Biochemist: How can a nanobody grip a site where greasy side chains lie among both acidic and basic ones, given that burying a charge without a partner is costly? The target is an ATPase from a Clostridiales bacterium, possibly a single domain of it.

Target sequence: MKVRKRNGSIQAFSIDKIRLTLECISDDLNQPLTGSDLSLLTEEIERKVIQTGKSIIDSAEIKKIVVEVLEKLGFKRIAKAYDEFDKSKY

Starting nanobody: EVQLQASGGGLVQAGGSLRLSCAASRSIFSRADNGWYRQAPGKQRELVASITIDGSLNYPDSVKGRFAISRDNAENTVYLQMNSLKPEDTAVYYCNTEMDYYHDFWGQGTQVTVSS

Backbone model:
Amino acid sequence: MKVRKRNGSIQAFSIDKIRLTLECISDDLNQPLTGSDLSLLTEEIERKVIQTGKSIIDSAEIKKIVVEVLEKLGFKRIAKAYDEFDKSKY
Amino acid sequence: EVQLQASGGGLVQAGGSLRLSCAASRSIFSRADNGWYRQAPGKQRELVASITIDGSLNYPDSVKGRFAISRDNAENTVYLQMNSLKPEDTAVYYCNTEMDYYHDFWGQGTQVTVSS
């Protein structure tokens, strides 16, 4: 499975990239995710990405899935920070 | 918070060399894609080198063979070696780390000026 990035380039899907981002965001909020939380989140996110049945998924759809899983599992502050990161940067 | 610091810019004569460094406040470079960009006055910011998490390298034709990106995971640092510099390479150079498909971090730029 591959990802179409915002600039149109194609890259292999890696759940480890999403895991790193969740680690950094949760640490920045002083609400660090445990290893168990990270495993649960990344497993569910990866499962939903695969369930789309796409060979190439748009990065915007991945972001939507990540936010949705975070909200469902009760990590609403992290979900908001994940969704708003690019906006708050500039 | 991830913070990037680019350094190593300066004034150099055409044909000379410079090595830029990008240091991160966290150990992240081995888990992310990294890149160098430049922006000259009145121009759009452009990629000049990238290295993916798996080590794949990319350069535009304008710098291929002259610039080399590298990563030192033990030092948590990404480098840009610039050789055979031309006045056209004059720009502010920025480092970037992309952790996933929407989240990236930019360092403050470092000025590179190449005199004829």

Structural biologist: The structures and binding effects discussed here all come from prediction, not measurement. Numbering runs sequentially along each chain rather than by an antibody scheme. Each step makes replacements in the baseline, the best binder so far, and is compared with it.

Biochemist: What does I53T do in CDR2?

Structural biologist: It ranks better and enters the baseline. Isoleucine has no lasting contact, whereas threonine grazes target K17, and binder M99 gains contact with target T21. A smaller, polar neighbour may suit the lysine, though the contact is thin evidence.

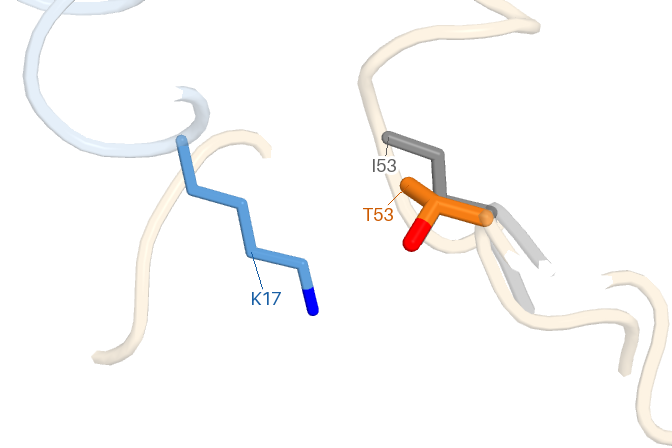
I53T beside target K17, with the old side chain gray, the new one orange and target residues blue. Throughout, dashed lines are the polar contacts of just the one model drawn; a bond that most other predictions lack is treated as absent in the text.

Biochemist: And D33N in CDR1?

Structural biologist: The modelled interface deteriorates. Aspartate forms a salt bridge with target K17 and a hydrogen bond with target Q11. Asparagine, similar in size but neutral, only hydrogen-bonds to the lysine, so the charge probably matters.

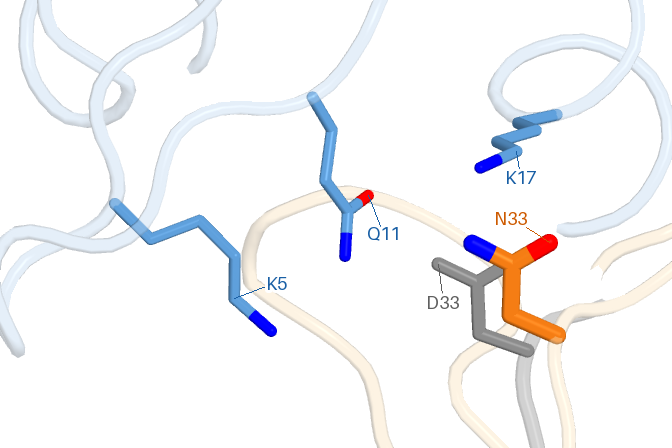
D33N with target K5, Q11 and K17.

Biochemist: What about R31K, in the same loop?

Structural biologist: That ranks worse. Arginine bridges to target D16 and E23 and rests on target L20, despite the nearby positive charge of target R19. Lysine merely brushes target K17 and L20. Arginine's broad guanidinium group seems better able to span both acids.

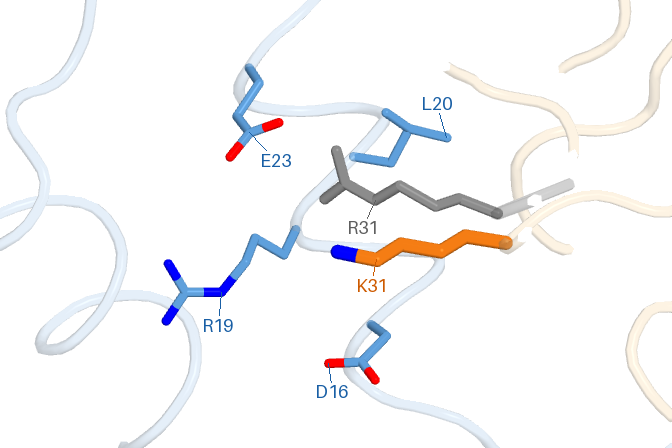
R31K with target D16, R19, L20 and E23.

Biochemist: How does D33E+E98Q+H103V+D104F fare?

Structural biologist: It ranks far worse. In the baseline, binder D33 and E98 pair with target K17 and K5 respectively, while binder H103 lies against target Y82 and F85. None of the new side chains can be placed reliably, so the contacts cannot identify a culprit.

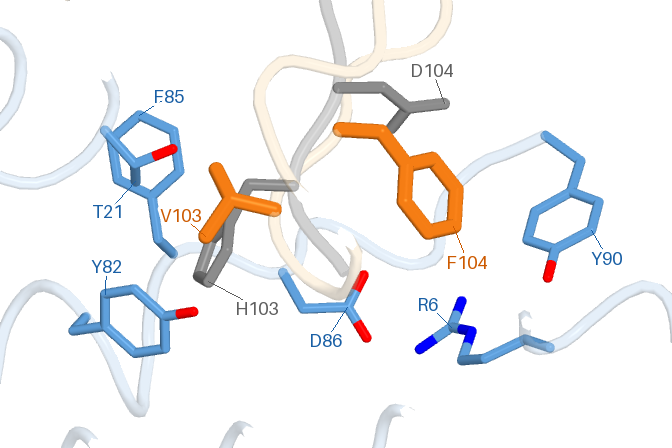
H103V+D104F with target residues including T21, Y82, F85 and D86.

Biochemist: And D33W alone?

Structural biologist: It is predicted to be severely damaging. Tryptophan cannot reproduce the salt bridge to target K17, and its bulk may fit poorly at this polar spot, although its position is too uncertain to say.

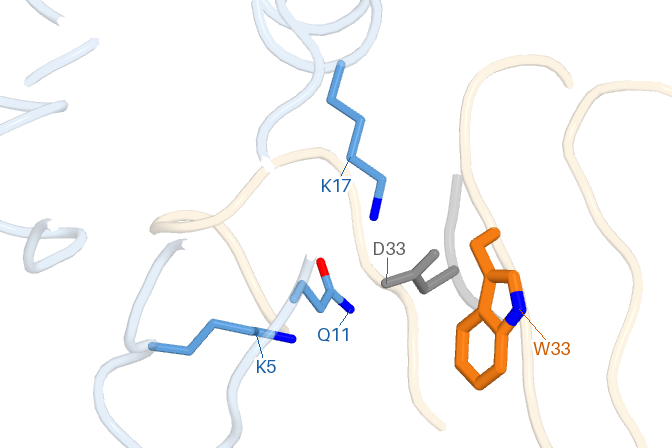
D33W with target K5, Q11 and K17.

Biochemist: What comes of R31Y+M99L+Y101F+Y102S?

Structural biologist: This step ranks worse. Binder Y31 touches target D16 and L20 without salt bridges, and binder L99 keeps target L20 but loses T21 and C24. Lacking the hydroxyl, binder F101 gives up hydrogen bonds to the backbone of target A12 and S14, while binder S102 makes only glancing contacts. Any of these losses could contribute.

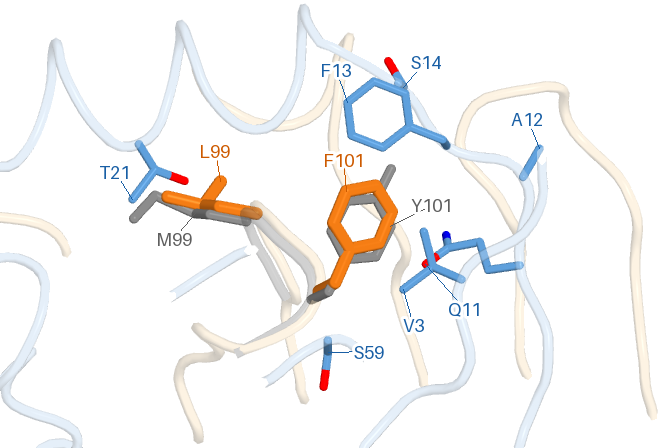
Y101F+M99L with target residues including A12, F13, S14 and T21.

Biochemist: And R26A+D33E+Y101F+Y102N?

Structural biologist: The modelled interface deteriorates. Alanine loses arginine's salt bridge to target D27 and its contact with target C24, and phenylalanine again drops the backbone hydrogen bonds. Binder E33 still pairs with target K17, and binder N102 bonds to the backbone of target S59, apparently without making up the difference.

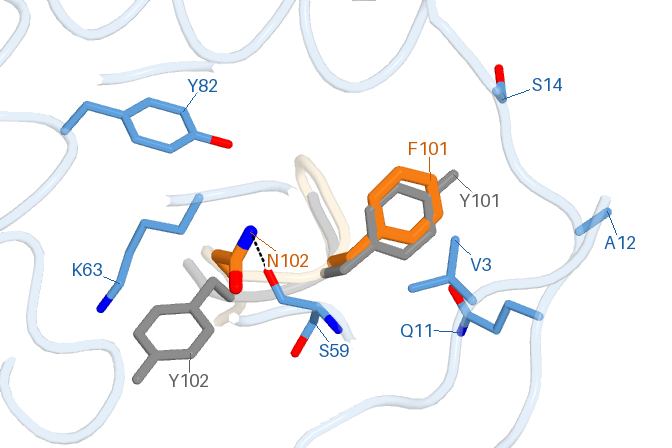
Y101F+Y102N with target residues including A12, S14, S59 and K63.

Biochemist: What about R31Y+E98Q+M99L+Y102D?

Structural biologist: The combination is predicted to be damaging. Binder D102 trades tyrosine's packing for a salt bridge to target R6 and a hydrogen bond to target S59. However, binder position 31 loses its salt bridges, and binder Q98 holds target K5 by just a hydrogen bond. The lost charge pairs may outweigh the new one.

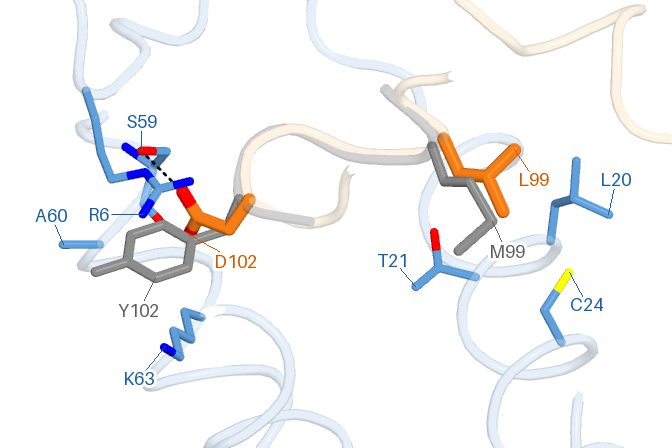
Y102D+M99L with target residues including R6, L20, C24 and S59.

Biochemist: What happens with Y101W in CDR3?

Structural biologist: The modelled interface improves, and the replacement is carried forward. Like tyrosine, tryptophan nestles among target V3, K5, F13, K17 and I62. It gives up target S59 but reaches target I18, and exchanges the backbone hydrogen bonds for one to target Q11. The larger ring probably fills this mostly nonpolar pocket better while still offering a donor.

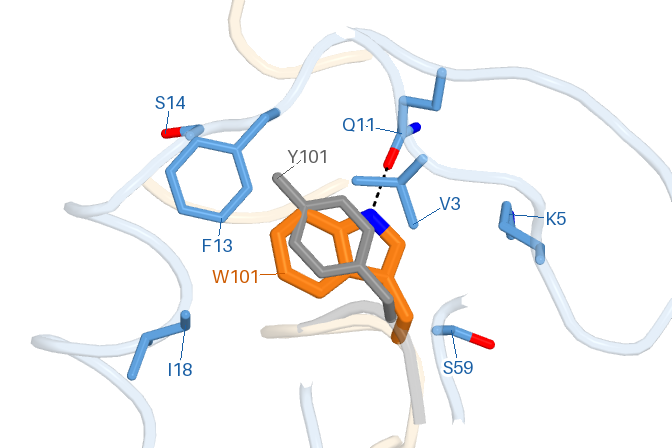
Y101W with target residues including V3, Q11, F13 and I18.

Biochemist: How does R31Y do by itself?

Structural biologist: It ranks worse. Tyrosine lies against target D16, K17 and L20, with a backbone hydrogen bond to that lysine, but the bridges to target D16 and E23 vanish. Even a new salt bridge between binder D33 and target K5 seems insufficient compensation.

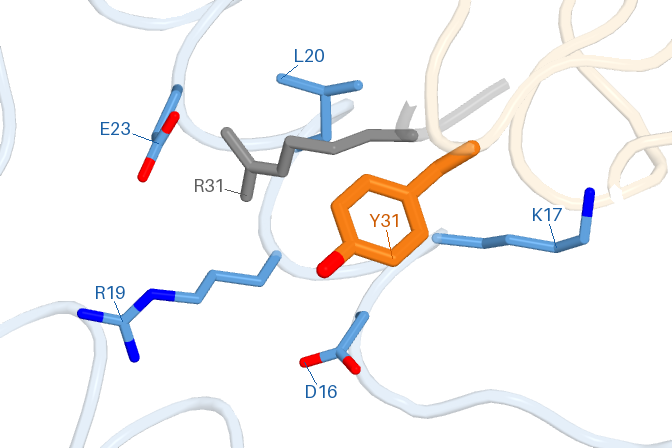
R31Y with target D16, K17, R19, L20 and E23.

Biochemist: And D33N+M99F+Y102W+D104L?

Structural biologist: The modelled interface deteriorates sharply. Binder N33 keeps target Q11 but loses the salt bridge to K17. Binder F99 and W102 lose target T21 and A60 respectively, and binder L104 only skims target Y90. D33N is unfavorable alone on an earlier baseline, but its share here is unknown.

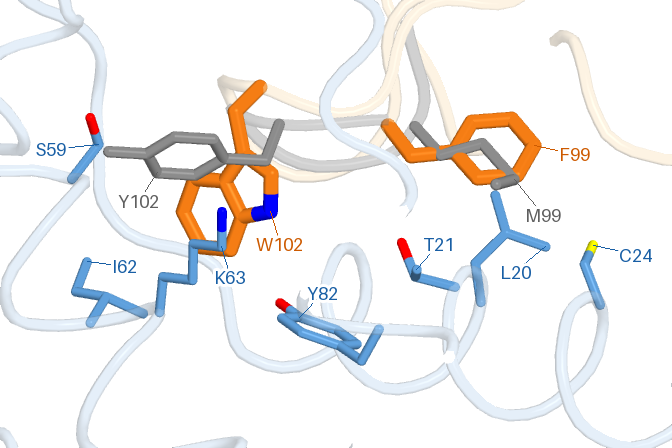
Y102W+M99F with target residues including L20, C24, S59 and K63.

Biochemist: What does lengthening an acid do, with D100E?

Structural biologist: It is predicted to be damaging. Aspartate's side chain hydrogen-bonds to target T21 and Y82. Glutamate keeps the bond to the tyrosine and a backbone bond to the threonine, and touches target I18, but loses the side-chain bond to T21. The extra methylene probably spoils the geometry.

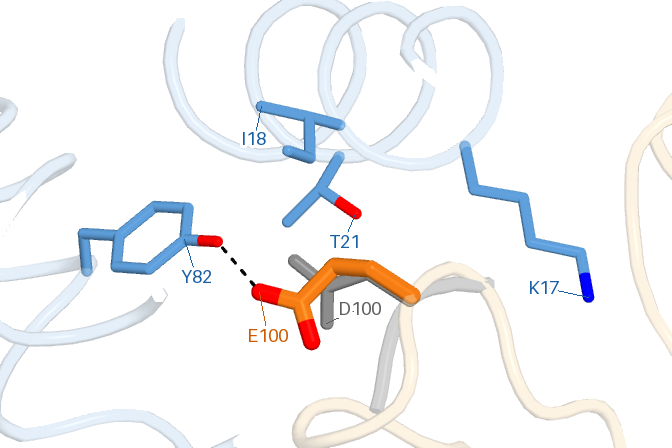
D100E with target K17, I18, T21 and Y82.

Biochemist: And R31W?

Structural biologist: It ranks worse than the baseline. Tryptophan covers target D16, K17 and L20 much as tyrosine does, and forfeits the same salt bridges. Aromatic surface appears a poor substitute for charge pairing here.

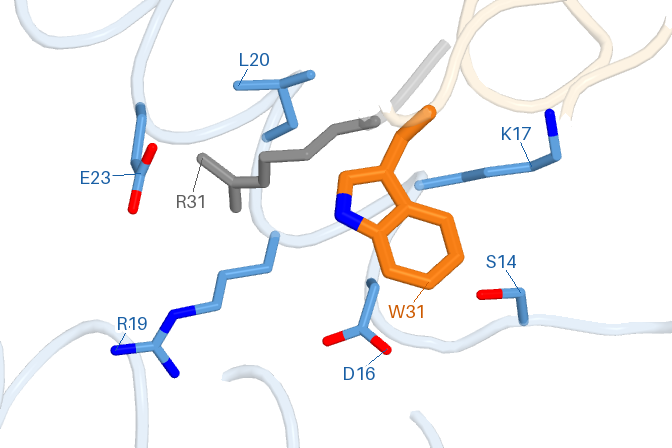
R31W with target residues including D16, K17, L20 and E23.

Biochemist: What follows from R31H+D100N+H103R+D104S?

Structural biologist: A large deterioration of the modelled interface. Binder H31 lacks arginine's salt bridges, and binder N100 bonds to target T21 but no longer to Y82. Binder R103 touches target I25 and F85, abandoning histidine's packing against target Y82 and its bond to that residue's backbone. Disturbing both loops at once may explain the size of the drop.

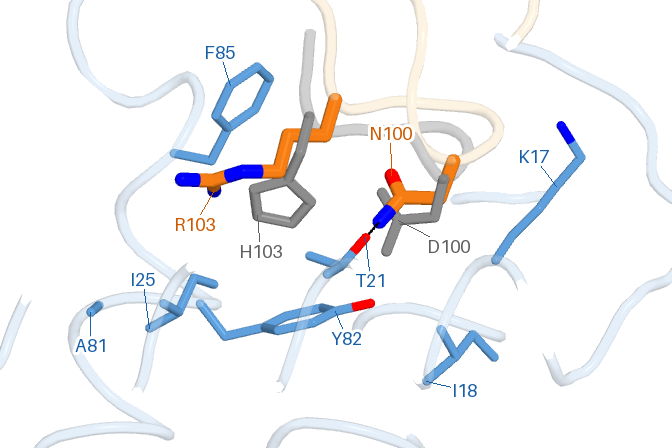
H103R+D100N with target residues including T21, I25, Y82 and F85.

Biochemist: And R31K+D33E+T53I+D100N?

Structural biologist: That step ranks far worse. Binder K31 pairs with target E23 but not D16, binder N100 loses target Y82, and restoring binder I53 removes the light touch on target K17. Binder E33 retains aspartate's partners. The individual costs cannot be separated.

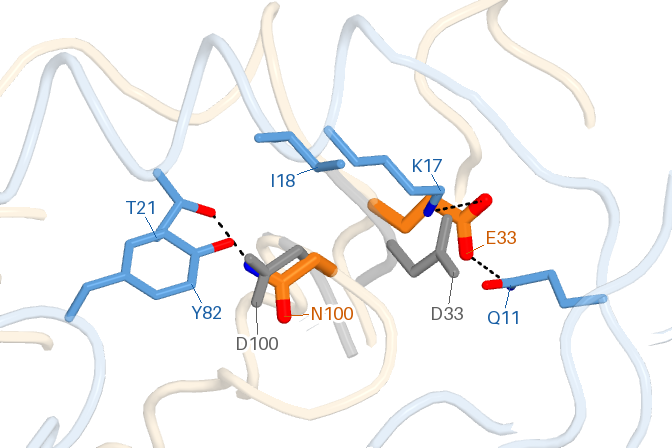
D100N+D33E with target Q11, K17, I18, T21 and Y82.

Biochemist: What about T52W in CDR2?

Structural biologist: It is predicted to be advantageous and joins the baseline. Threonine has no persistent partner, whereas tryptophan reaches target Q11. Binder D33 also gains a salt bridge to target K5, and binder W101 meets target S59. The ring plausibly extends the interface without sacrificing an existing interaction.

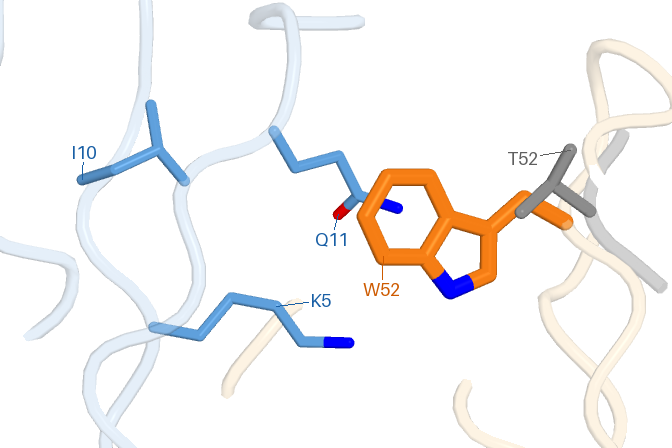
T52W with target K5, I10 and Q11.

Biochemist: How does F29V+Y102S+D104E+F105L fare?

Structural biologist: It ranks better, and all four are kept. Binder position 29 still has no regular contact, 104 stays peripheral, and 105 still touches target F85. Binder S102 keeps target K63 but loses R6, S59 and A60. Elsewhere, binder V2 and W101 gain target C24 and S14 respectively. The loops may settle differently, but the contacts do not clearly explain the gain.

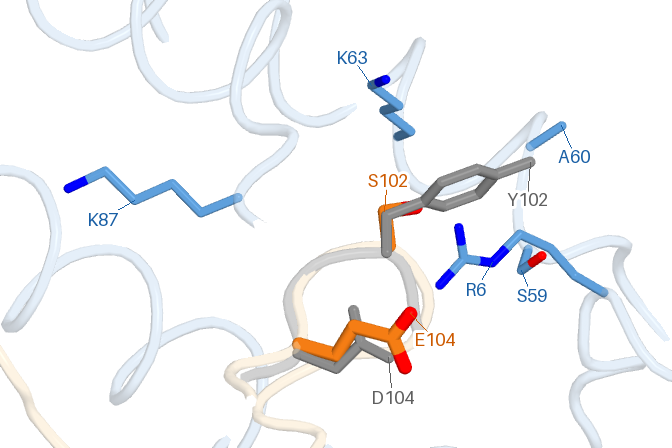
Y102S+D104E with target R6, S59, A60, K63 and K87.

Biochemist: And S102E?

Structural biologist: It is predicted to be tolerated, ranking about level, so serine stays. Beyond target K63, glutamate reaches target R6 and hydrogen-bonds to target S59 and the backbone of A60. The cost of desolvating and ordering a flexible acid may cancel those gains.

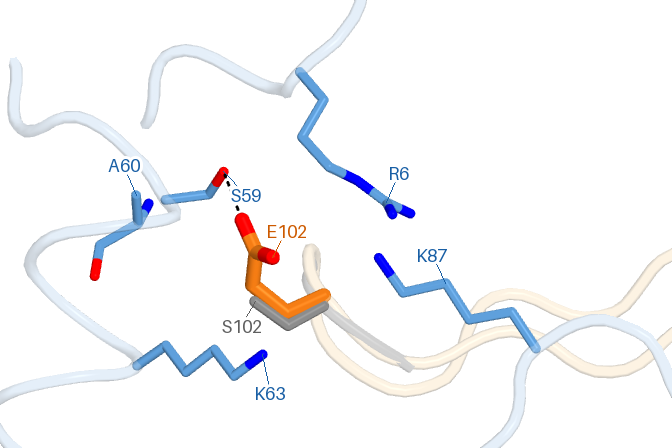
S102E with target R6, S59, A60, K63 and K87.

Biochemist: What does W101M do?

Structural biologist: The modelled interface deteriorates. Methionine retains target V3, K5 and S59 but loses F13, S14, K17, I18 and I62, along with hydrogen bonds to target R6 and Q11. A slim hydrophobic chain apparently cannot fill the pocket as the indole does.

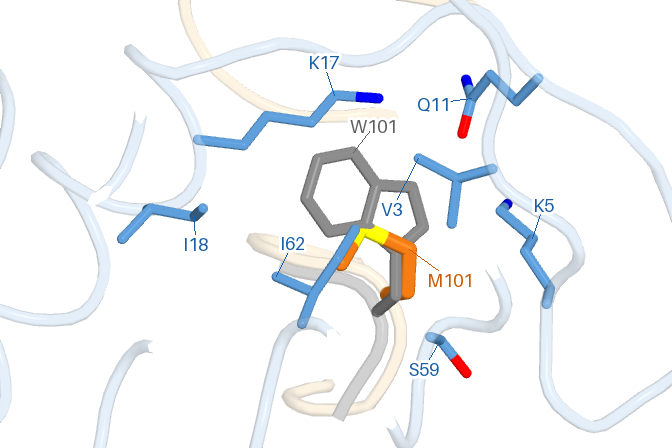
W101M with target residues including V3, Q11, I18 and I62.

Biochemist: Which design is best overall?

Structural biologist: The one carrying F29V+T52W+I53T+Y101W+Y102S+D104E+F105L. It ranks far better than the start, and its interface is predicted with confidence.

Final sequence: EVQLQASGGGLVQAGGSLRLSCAASRSIVSRADNGWYRQAPGKQRELVASIWTDGSLNYPDSVKGRFAISRDNAENTVYLQMNSLKPEDTAVYYCNTEMDWSHELWGQGTQVTVSS

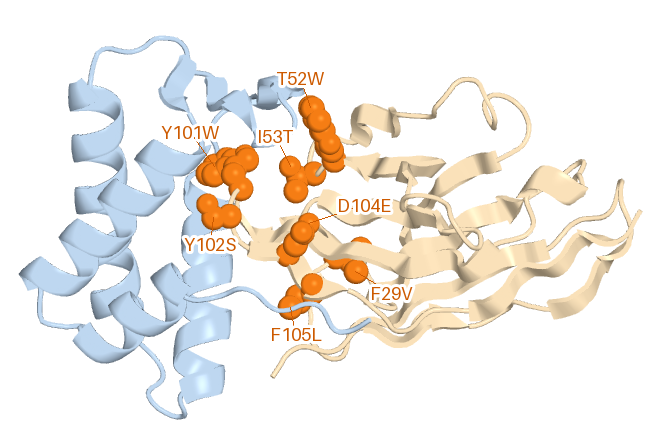
The final complex, with the target pale blue, the binder pale orange and side chains that differ from the start as orange spheres.

Biochemist: So what does this target want from a binder?

Structural biologist: The predictions favor a large aromatic anchor surrounded by well-fitted polar groups. Tryptophan at binder position 101 occupies the pocket around target V3, F13, I18 and I62. Arginine at binder 31 spans target D16 and E23, aspartate at binder 33 engages target K5, Q11 and K17, and aspartate at binder 100 links target T21 and Y82. At the CDR2 edge, they favor tryptophan at 52 and threonine at 53.

Binder R26 and E98 add salt bridges, and binder M99 and H103 add packing, though their replacements occur only in combinations, so their individual importance is less certain. Binder position 102 accepts serine or glutamate. The predictions argue against trading binder R31 for lysine or an aromatic, putting a neutral residue at 33, lengthening the acid at 100, or swapping the ring at 101 for a slender chain.